The surface this nanobody covers is a patch of mostly loops, edged by helix and strand, where acidic side chains sit beside greasier ones such as tryptophan, proline and methionine. It belongs to the toluene-4-monooxygenase system protein B, from Pseudomonadota. Everything here is computed: the structures are models, and the binding outcomes were estimated from predicted interfaces, never measured. Whether any of these designs really binds is unknown.

The target's sequence: MSAFPILSRFQFDCHVKVVEAEPAQDMDALAAACAYHSIGLHVADQPGKILRIRPTTDGDDAEPWPRNMTVGEAGLKHYECIDIYFTDPGAA
The starting nanobody: QVQLVESGGGLVQSGDSLRLSCTASGRRIGNLVMGWYRQAPGKRRELVADIQYGKPPNYADSVKGRFTISRDNTKDTVYLQMNSLKPEDTAVYYCNAERTRTGIQYWGKGTQVTVSS

Computed backbone of the complex, before any changes:
């Protein structure tokens, strides 16, 4: 499967970014790809935190997709908006 | 708000197959525990099968080897393939979604499955 666009709504970034997603990427890899377009540009890094991804449509209290779930397994759609956010490593 | 809509129920003969579908709206399902329950008249609602990412599907003993749960996260849909149906499988089948952090559950309205001899 080829790469496709998703919309990154990165925490504390006032811009929504188009980011390439690949079906074989897990959520951690996708979060890093999204962070490349936000951290150090519009968003300060937060040492000691990890990034998690939740569906934008499900709201701020939504469970994140599991870290080892792939883009393909999650069923991400072309131009789906996702939230990437900082959280504590033990917060799950 | 999560809405679950079941389909695929009906009247069949013993030995036949049916496939139930449940489509969710208002929430993505990839991060949820999805399941099928059933309730026959005069009986308690019982778990038939559930599915959660990273774990093998779980089945009631009475349906193991005959029923298969699966999901298509792109379509936000969960399926129950029911093979070798028996009259004792007659029940209303309900779709369930459970949030893993809170345990909050959402239920569909159910679809009737009737298996005649």
């Amino acid at each position: 499967m080829s790469a496709f666009p998703i919309l990154s709504r990165f925490q504390f970034d006032c811009h929504v970014k188009v980011v390439e997603a690949e079906p074989a990427q897990d959520m951690d890899a996708l979060a890093a790809a999204c962070a490349y377009h936000s951290i150090g540009l519009h968003v300060a890094d937060q040492p000691g935190k990890i990034l998690r991804i939740r569906p934008t449509t499900d709201g701020d209290d939504a469970e994140p997709w599991p870290r080892n779930m792939t883009v393909g397994e999650a069923g991400l759609k072309h131009y789906e908006c996702i939230d990437i956010y900082f959280t504590d490593p033990g917060a799950a | 708000q999560v809405q679950l809509v079941e389909s695929g129920g009906g009247l069949v003969q013993s030995g036949d197959s049916l496939r139930l579908s449940c489509t969710a709206s208002g929430r993505r399902i990839g991060n949820l525990v999805m399941g099928w329950y059933r309730q026959a008249p005069g009986k308690r609602r019982e778990l038939v099968a559930d599915i959660q990412y990273g774990k093998p599907p779980n089945y009631a003993d009475s349906v193991k080897g005959r029923f298969t749960i699966s999901r298509d996260n792109t379509k936000d849909t969960v399926y129950l393939q029911m093979n070798s149906l028996k009259p004792e499988d007659t029940a209303v089948y309900y779709c369930n979604a459970e949030r893993t952090r809170t345990g909050i559950q959402y239920w569909g309205k159910g679809t009737q499955v009737t298996v005649s001899s």

Numbering runs sequentially along each chain. The parent sequence always means the best design so far, beginning with the starting nanobody, and each design was built on it.

Computationally, the binder carrying glycine 26 to aspartate and arginine 28 to lysine bound far less favorably than the parent sequence, which was kept. Both positions are in the first binding loop, CDR1. The binder's Arg28 had bridged target Glu80 and bonded to the backbone of Gly75, and Lys28 did both. What went missing was packing on target Asp58 and a backbone hydrogen bond to it. Residue 26 sat only at the margin of Asp58, where a new negative charge may have been unwelcome, but the pair can't be separated.

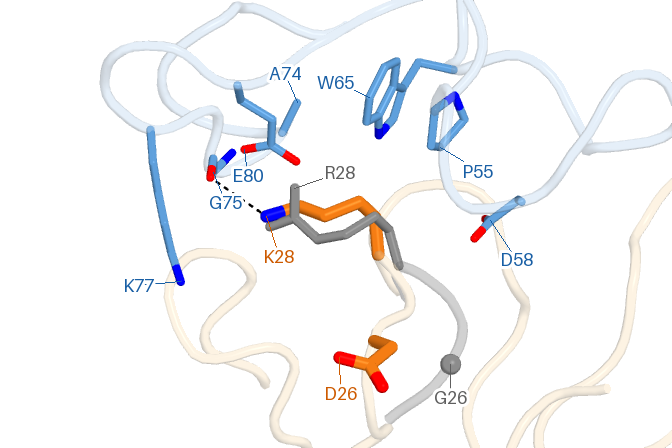
Binder substitutions arginine 28 to lysine and glycine 26 to aspartate near target Asp58, Gly75 and Glu80, with the old side chains gray, the new ones orange and the target's residues blue. Dashes in these pictures mark polar contacts in a single prediction; some don't hold up in repeat predictions, and the text doesn't count them.

Arginine 99 to phenylalanine with arginine 101 to threonine appeared to impair predicted binding severely, so the parent sequence stood. In the third loop, CDR3, Arg99 had formed salt bridges with target Asp61 and Glu63, while Arg101 packed on Glu63 and Pro64 and bonded to the backbone of Ala92. The model could not place the new side chains reliably. Losing two positive charges beside acidic residues is a likely reason.

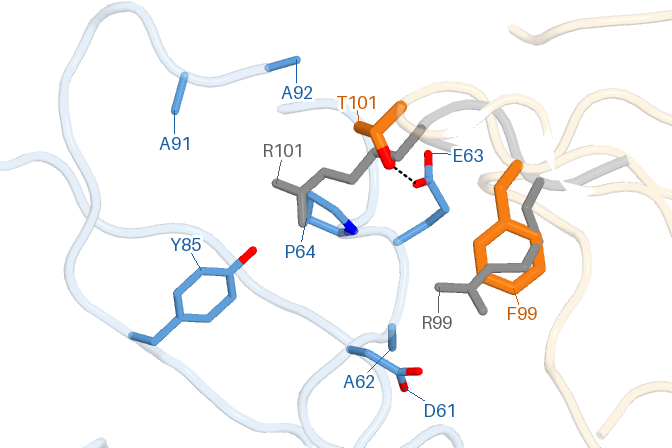
Binder substitutions arginine 101 to threonine and arginine 99 to phenylalanine near target Asp61, Glu63 and Ala92.

Once arginine 28 to tyrosine and arginine 99 to tyrosine were considered together, binding was expected to decrease greatly relative to the parent sequence, which again stayed. Arg28 had served Asp58, Gly75 and Glu80 on the target, and Arg99 had served Asp61 and Glu63. Neither tyrosine settled into a dependable position. Tyrosine carries no positive charge to answer those acids, which may account for the drop.

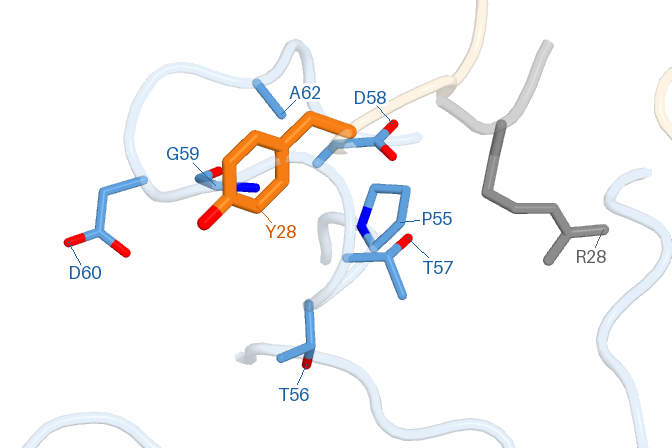
Binder substitution arginine 28 to tyrosine, laid onto the earlier design's pose, near target Pro55 and Asp58.

Swap in tyrosine 53 to phenylalanine and proline 57 to isoleucine, and the binder ended up a stronger one by prediction; it became the new parent sequence. Both sit in the second loop, CDR2. Tyr53 had packed on target Pro66, Asn68, Met69 and Glu73, with hydrogen bonds to Glu73 and the backbone of Asn68. Phe53 kept all the packing and gave up both bonds. Residue 57 had no steady contact either way. The contacts don't show where the gain came from, though a less polar ring may suit this spot.

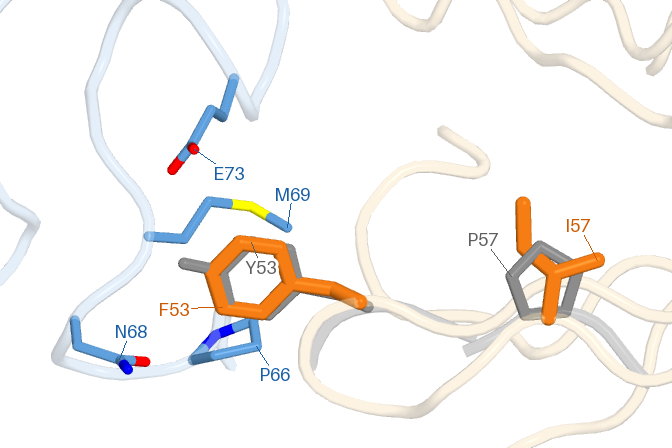
Binder substitutions tyrosine 53 to phenylalanine and proline 57 to isoleucine near target Pro66, Asn68, Met69 and Glu73.

The variant with glycine 30 to alanine behaved as an improved binder in the predictions, and it was carried forward as the parent sequence. Gly30, in CDR1, had only grazed target Trp65 and Met69. Ala30 packed on Met69 and Ala74. One small nonpolar group filling a nonpolar spot is a reasonable explanation, and here the substitution stood alone.

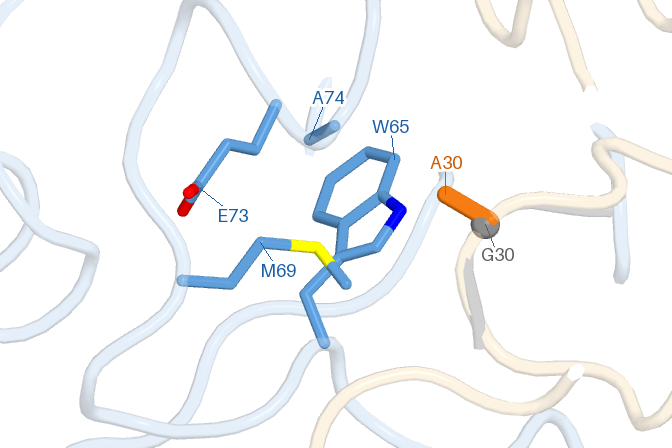
Binder substitution glycine 30 to alanine near target Met69 and Ala74.

In the presence of isoleucine 104 to threonine, predicted binding to the target appeared essentially unaffected, and the parent sequence was left as it was. This CDR3 position made no steady contact with the target as isoleucine, and none as threonine. That fits the flat result.

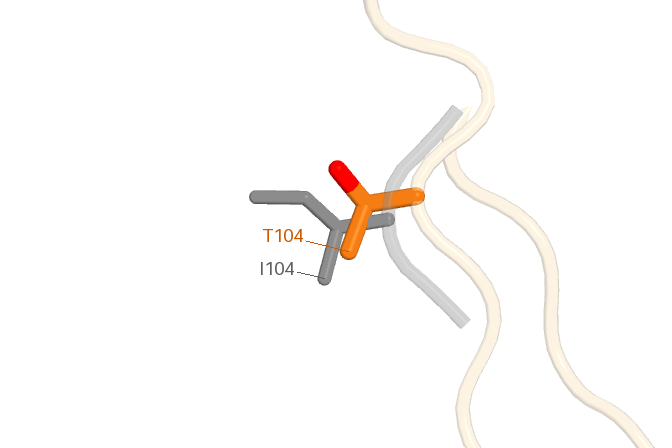
Binder substitution isoleucine 104 to threonine, with no target residue close enough to be drawn.

Computationally, the binder carrying arginine 27 to lysine and asparagine 31 to aspartate bound less favorably than the parent sequence, which was retained. Lys27 still packed on target Asp58 and added a salt bridge to it. Asn31 had bonded to the backbone of Glu63 and packed on Glu63 and Trp65; Asp31 kept only the tryptophan and brought its negative charge close to Glu63. The binder's Arg99 also lost its contacts with Asp61 and Glu63. Repulsion between Asp31 and Glu63 is a plausible cause, though the two substitutions came together.

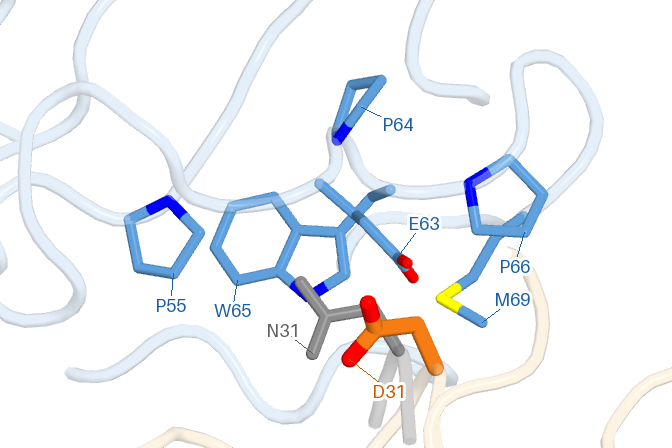
Binder substitution asparagine 31 to aspartate near target Glu63 and Trp65.

Arginine 27 to tryptophan with arginine 99 to methionine appeared to impair predicted binding badly, and the parent sequence held. Trp27 packed on target Asp58, just as Arg27 had. Met99, however, only skimmed Asp61 and Glu63, where Arg99 had made salt bridges. An uncharged side chain could not replace those, which may be much of the story, although tryptophan's share is unknown.

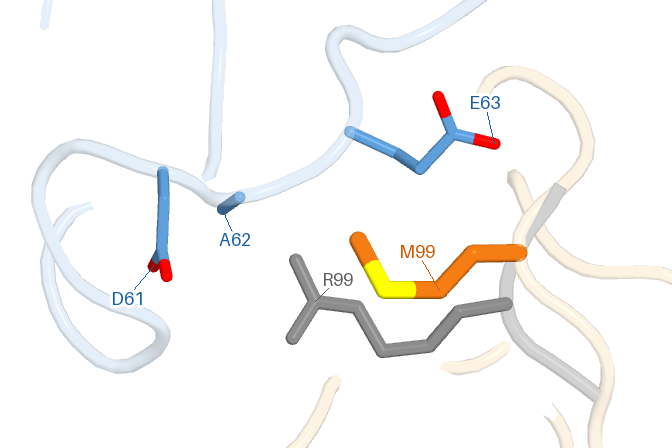
Binder substitution arginine 99 to methionine near target Asp61 and Glu63.

Once arginine 99 to lysine and isoleucine 104 to threonine were considered, binding was expected to increase relative to the parent sequence, and this design took over that role. Lys99 kept the salt bridge to target Asp61, the bond to that residue's backbone and the packing on Glu63, losing only the Glu63 salt bridge. Elsewhere, Arg27 gained a salt bridge to Asp61, Asn31 a bond to the backbone of Pro64, and Thr100 a bond to Glu63. Since threonine 104 alone had come out level on this same parent, the predicted gain probably belongs to Lys99.

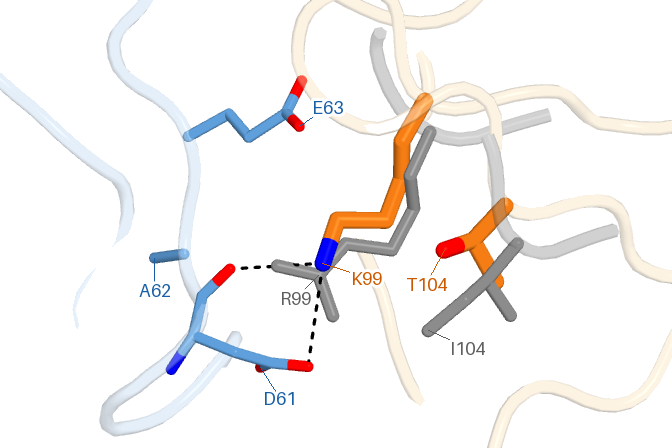
Binder substitutions arginine 99 to lysine and isoleucine 104 to threonine near target Asp61 and Glu63.

Swap in arginine 28 to glutamate and the binder ended up a far weaker one by prediction, so the parent sequence remained. Arg28 had bridged target Glu80 and bonded to the backbone of Gly75. Glu28 lost both and set its negative charge near Asp58. The binder's Arg27 picked up the Gly75 bond but dropped its own salt bridges to Asp58 and Asp61. Reversing the charge on an acidic surface likely explains the result.

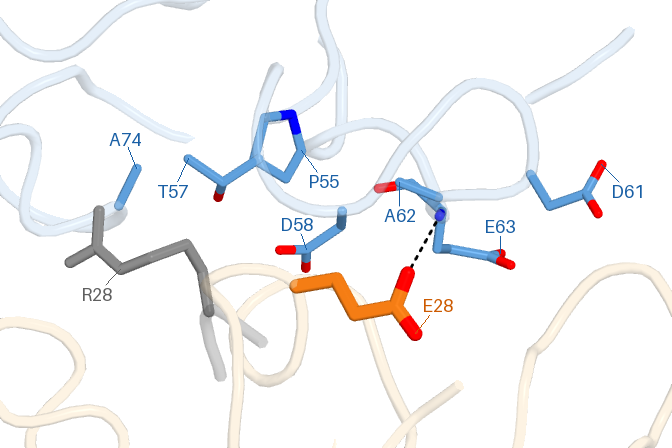
Binder substitution arginine 28 to glutamate near target Asp58, Asp61 and Ala62.

The variant with phenylalanine 53 to methionine and arginine 101 to asparagine behaved as a severely compromised binder in the predictions, and the parent sequence was unchanged. Met53 still packed on target Met69 and Glu73 but no longer on Pro66 or Asn68. Asn101 kept only its packing on Glu63, losing Pro64 and the bonds to the backbones of Glu63 and Ala92. Lys99 also let go of Asp61. Shorter reach at 101 may have contributed, but the pair leaves the blame shared.

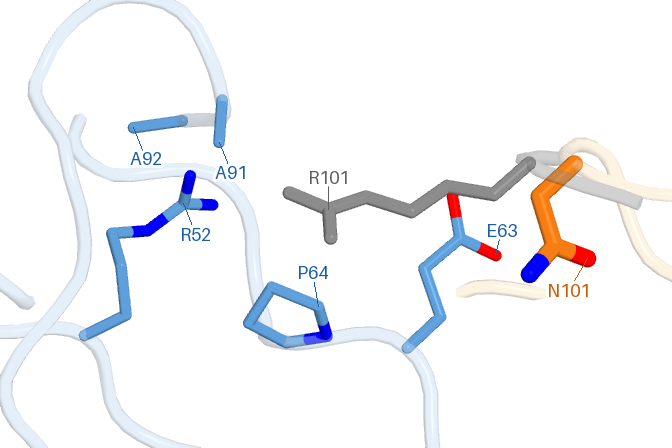
Binder substitution arginine 101 to asparagine near target Glu63, Pro64 and Ala92.

In the presence of arginine 27 to histidine and arginine 28 to tyrosine, predicted binding to the target appeared greatly diminished, and the parent sequence stayed. His27 held on to target Asp58 but lost the salt bridges to Asp58 and Asp61. Tyr28 packed broadly, on Pro55, Trp65, Leu76 and Glu80, and bonded to Glu80, yet its salt bridge there was gone. The extra packing apparently did not make up for the lost charge pairs.

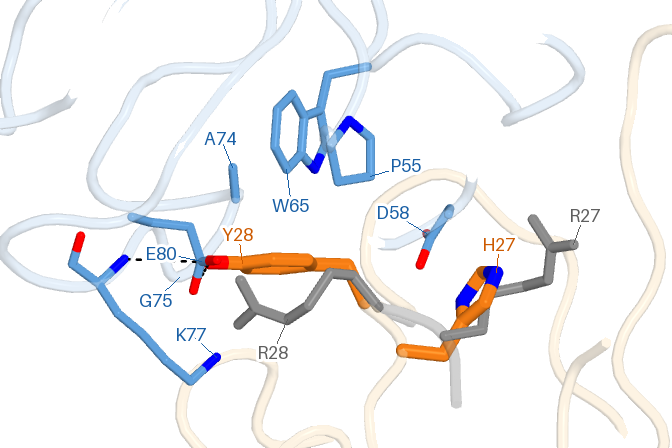
Binder substitutions arginine 28 to tyrosine and arginine 27 to histidine near target Asp58, Trp65 and Glu80.

Computationally, the binder carrying asparagine 31 to aspartate and lysine 99 to threonine bound far less favorably than the parent sequence, which was kept. Asn31 had bonded to the backbones of target Glu63 and Pro64, and Lys99 had bridged Asp61. No trustworthy placement emerged for either new residue. Adding one negative charge and removing a positive one near these acids would be expected to hurt.

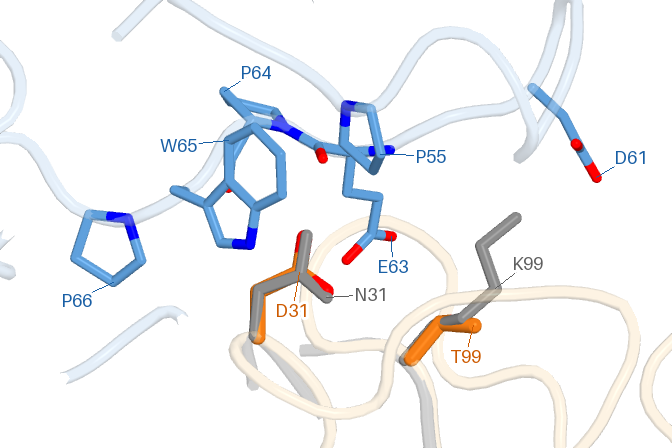
Binder substitutions asparagine 31 to aspartate and lysine 99 to threonine, laid onto the earlier design's pose, near target Asp61, Glu63 and Trp65.

Arginine 28 to phenylalanine with phenylalanine 53 to tyrosine appeared to impair predicted binding sharply, and the parent sequence stood. Arg28 had held target Glu80 and Asp58, while Phe53 had packed on Pro66, Asn68, Met69 and Glu73. The modelled positions of the new residues were too uncertain to read. Phenylalanine cannot form arginine's salt bridge, a probable part of the loss.

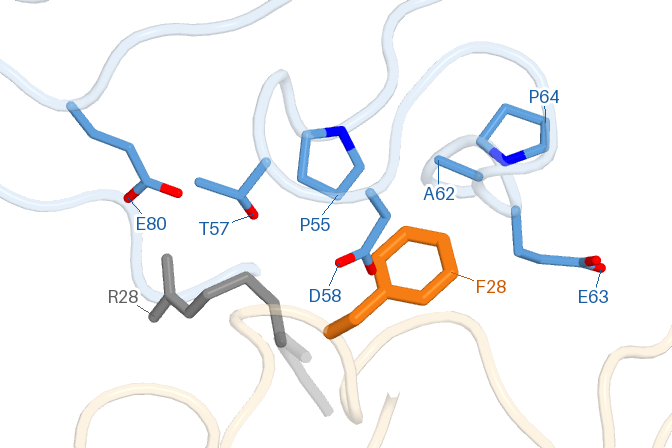
Binder substitution arginine 28 to phenylalanine near target Pro55, Asp58 and Glu80.

Once arginine 28 to lysine and alanine 30 to phenylalanine were considered, binding was expected to decrease markedly relative to the parent sequence, which remained in place. Phe30 packed on target Pro55, Pro64, Trp65, Pro66 and Met69, far more than Ala30 had touched. Lys28 kept Glu80 but lost its bonds to Asp58 and Gly75, and Arg27 lost both its salt bridges. The larger ring may have disturbed its neighbors, though lysine 28 could share the fault.

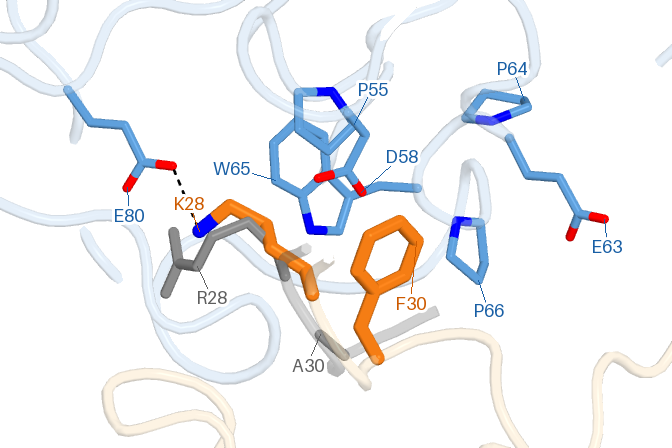
Binder substitutions arginine 28 to lysine and alanine 30 to phenylalanine near target Pro55, Trp65 and Glu80.

Swap in threonine 100 to isoleucine and the binder ended up a weaker one by prediction, so the parent sequence was not replaced. Thr100 had made two hydrogen bonds to target Glu63, one through its backbone. Ile100 kept only the backbone one. Its side chain cannot hydrogen-bond, which likely accounts for the loss. Asn31's bond to Pro64 and Thr102's to Glu63 went as well.

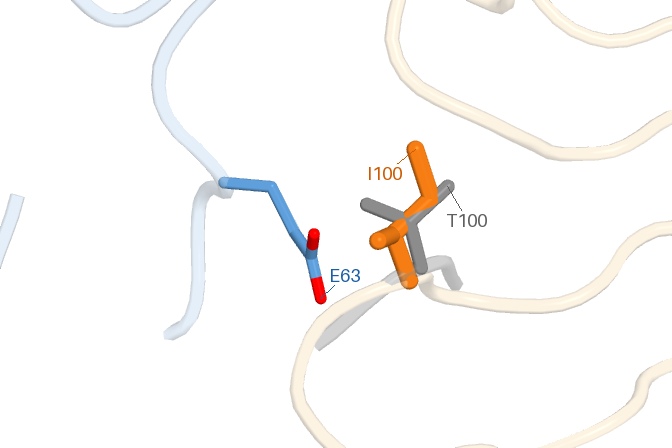
Binder substitution threonine 100 to isoleucine near target Glu63.

The variant with alanine 30 to arginine behaved as a severely compromised binder in the predictions, and the parent sequence was again retained. Ala30 had packed neatly on target Met69 and Ala74. Arg30 found no reliable position. A long, charged side chain probably suits that small nonpolar spot poorly.

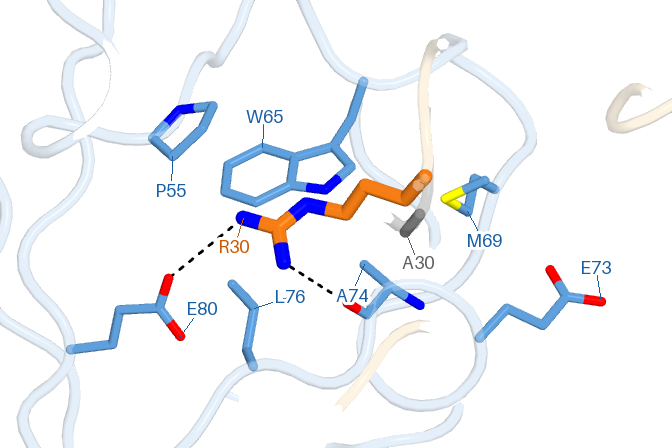
Binder substitution alanine 30 to arginine near target Trp65, Met69 and Ala74.

That left the design with Ala30, Phe53, Ile57, Lys99 and Thr104 as the overall best, predicted to bind far better than the starting nanobody.

Its sequence: QVQLVESGGGLVQSGDSLRLSCTASGRRIANLVMGWYRQAPGKRRELVADIQFGKPINYADSVKGRFTISRDNTKDTVYLQMNSLKPEDTAVYYCNAEKTRTGTQYWGKGTQVTVSS

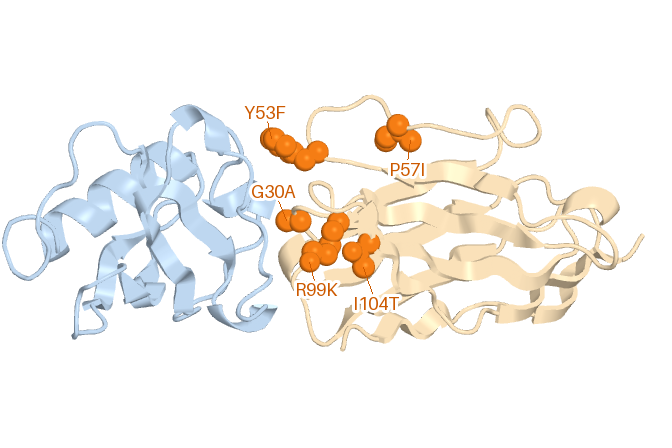
The whole final complex, with the target pale blue, the binder pale orange and the side chains that differ from the start shown as orange spheres.

So what does this target want from a binder? The predictions favor positive charge facing its acidic residues. At position 28, arginine was never bettered: glutamate failed alone, and lysine, tyrosine and phenylalanine failed in company. At 99, lysine did best, while phenylalanine, tyrosine, methionine and threonine all appeared in losing pairs. Arginine at 27 and 101 also looks worth keeping, with less certainty, because those positions were only tested in pairs.

Position 30 favors a small nonpolar residue: alanine helped, arginine hurt, and phenylalanine came with a loss it may not have caused. Position 53 seems to prefer phenylalanine, again judged only from pairs. Threonine at 100 is favored for its bond to Glu63, and asparagine at 31 looks safer than aspartate. Position 104 tolerates change. Above all, the predictions advise against bringing negative charge to this acidic surface, or trading a salt bridge for greasy bulk.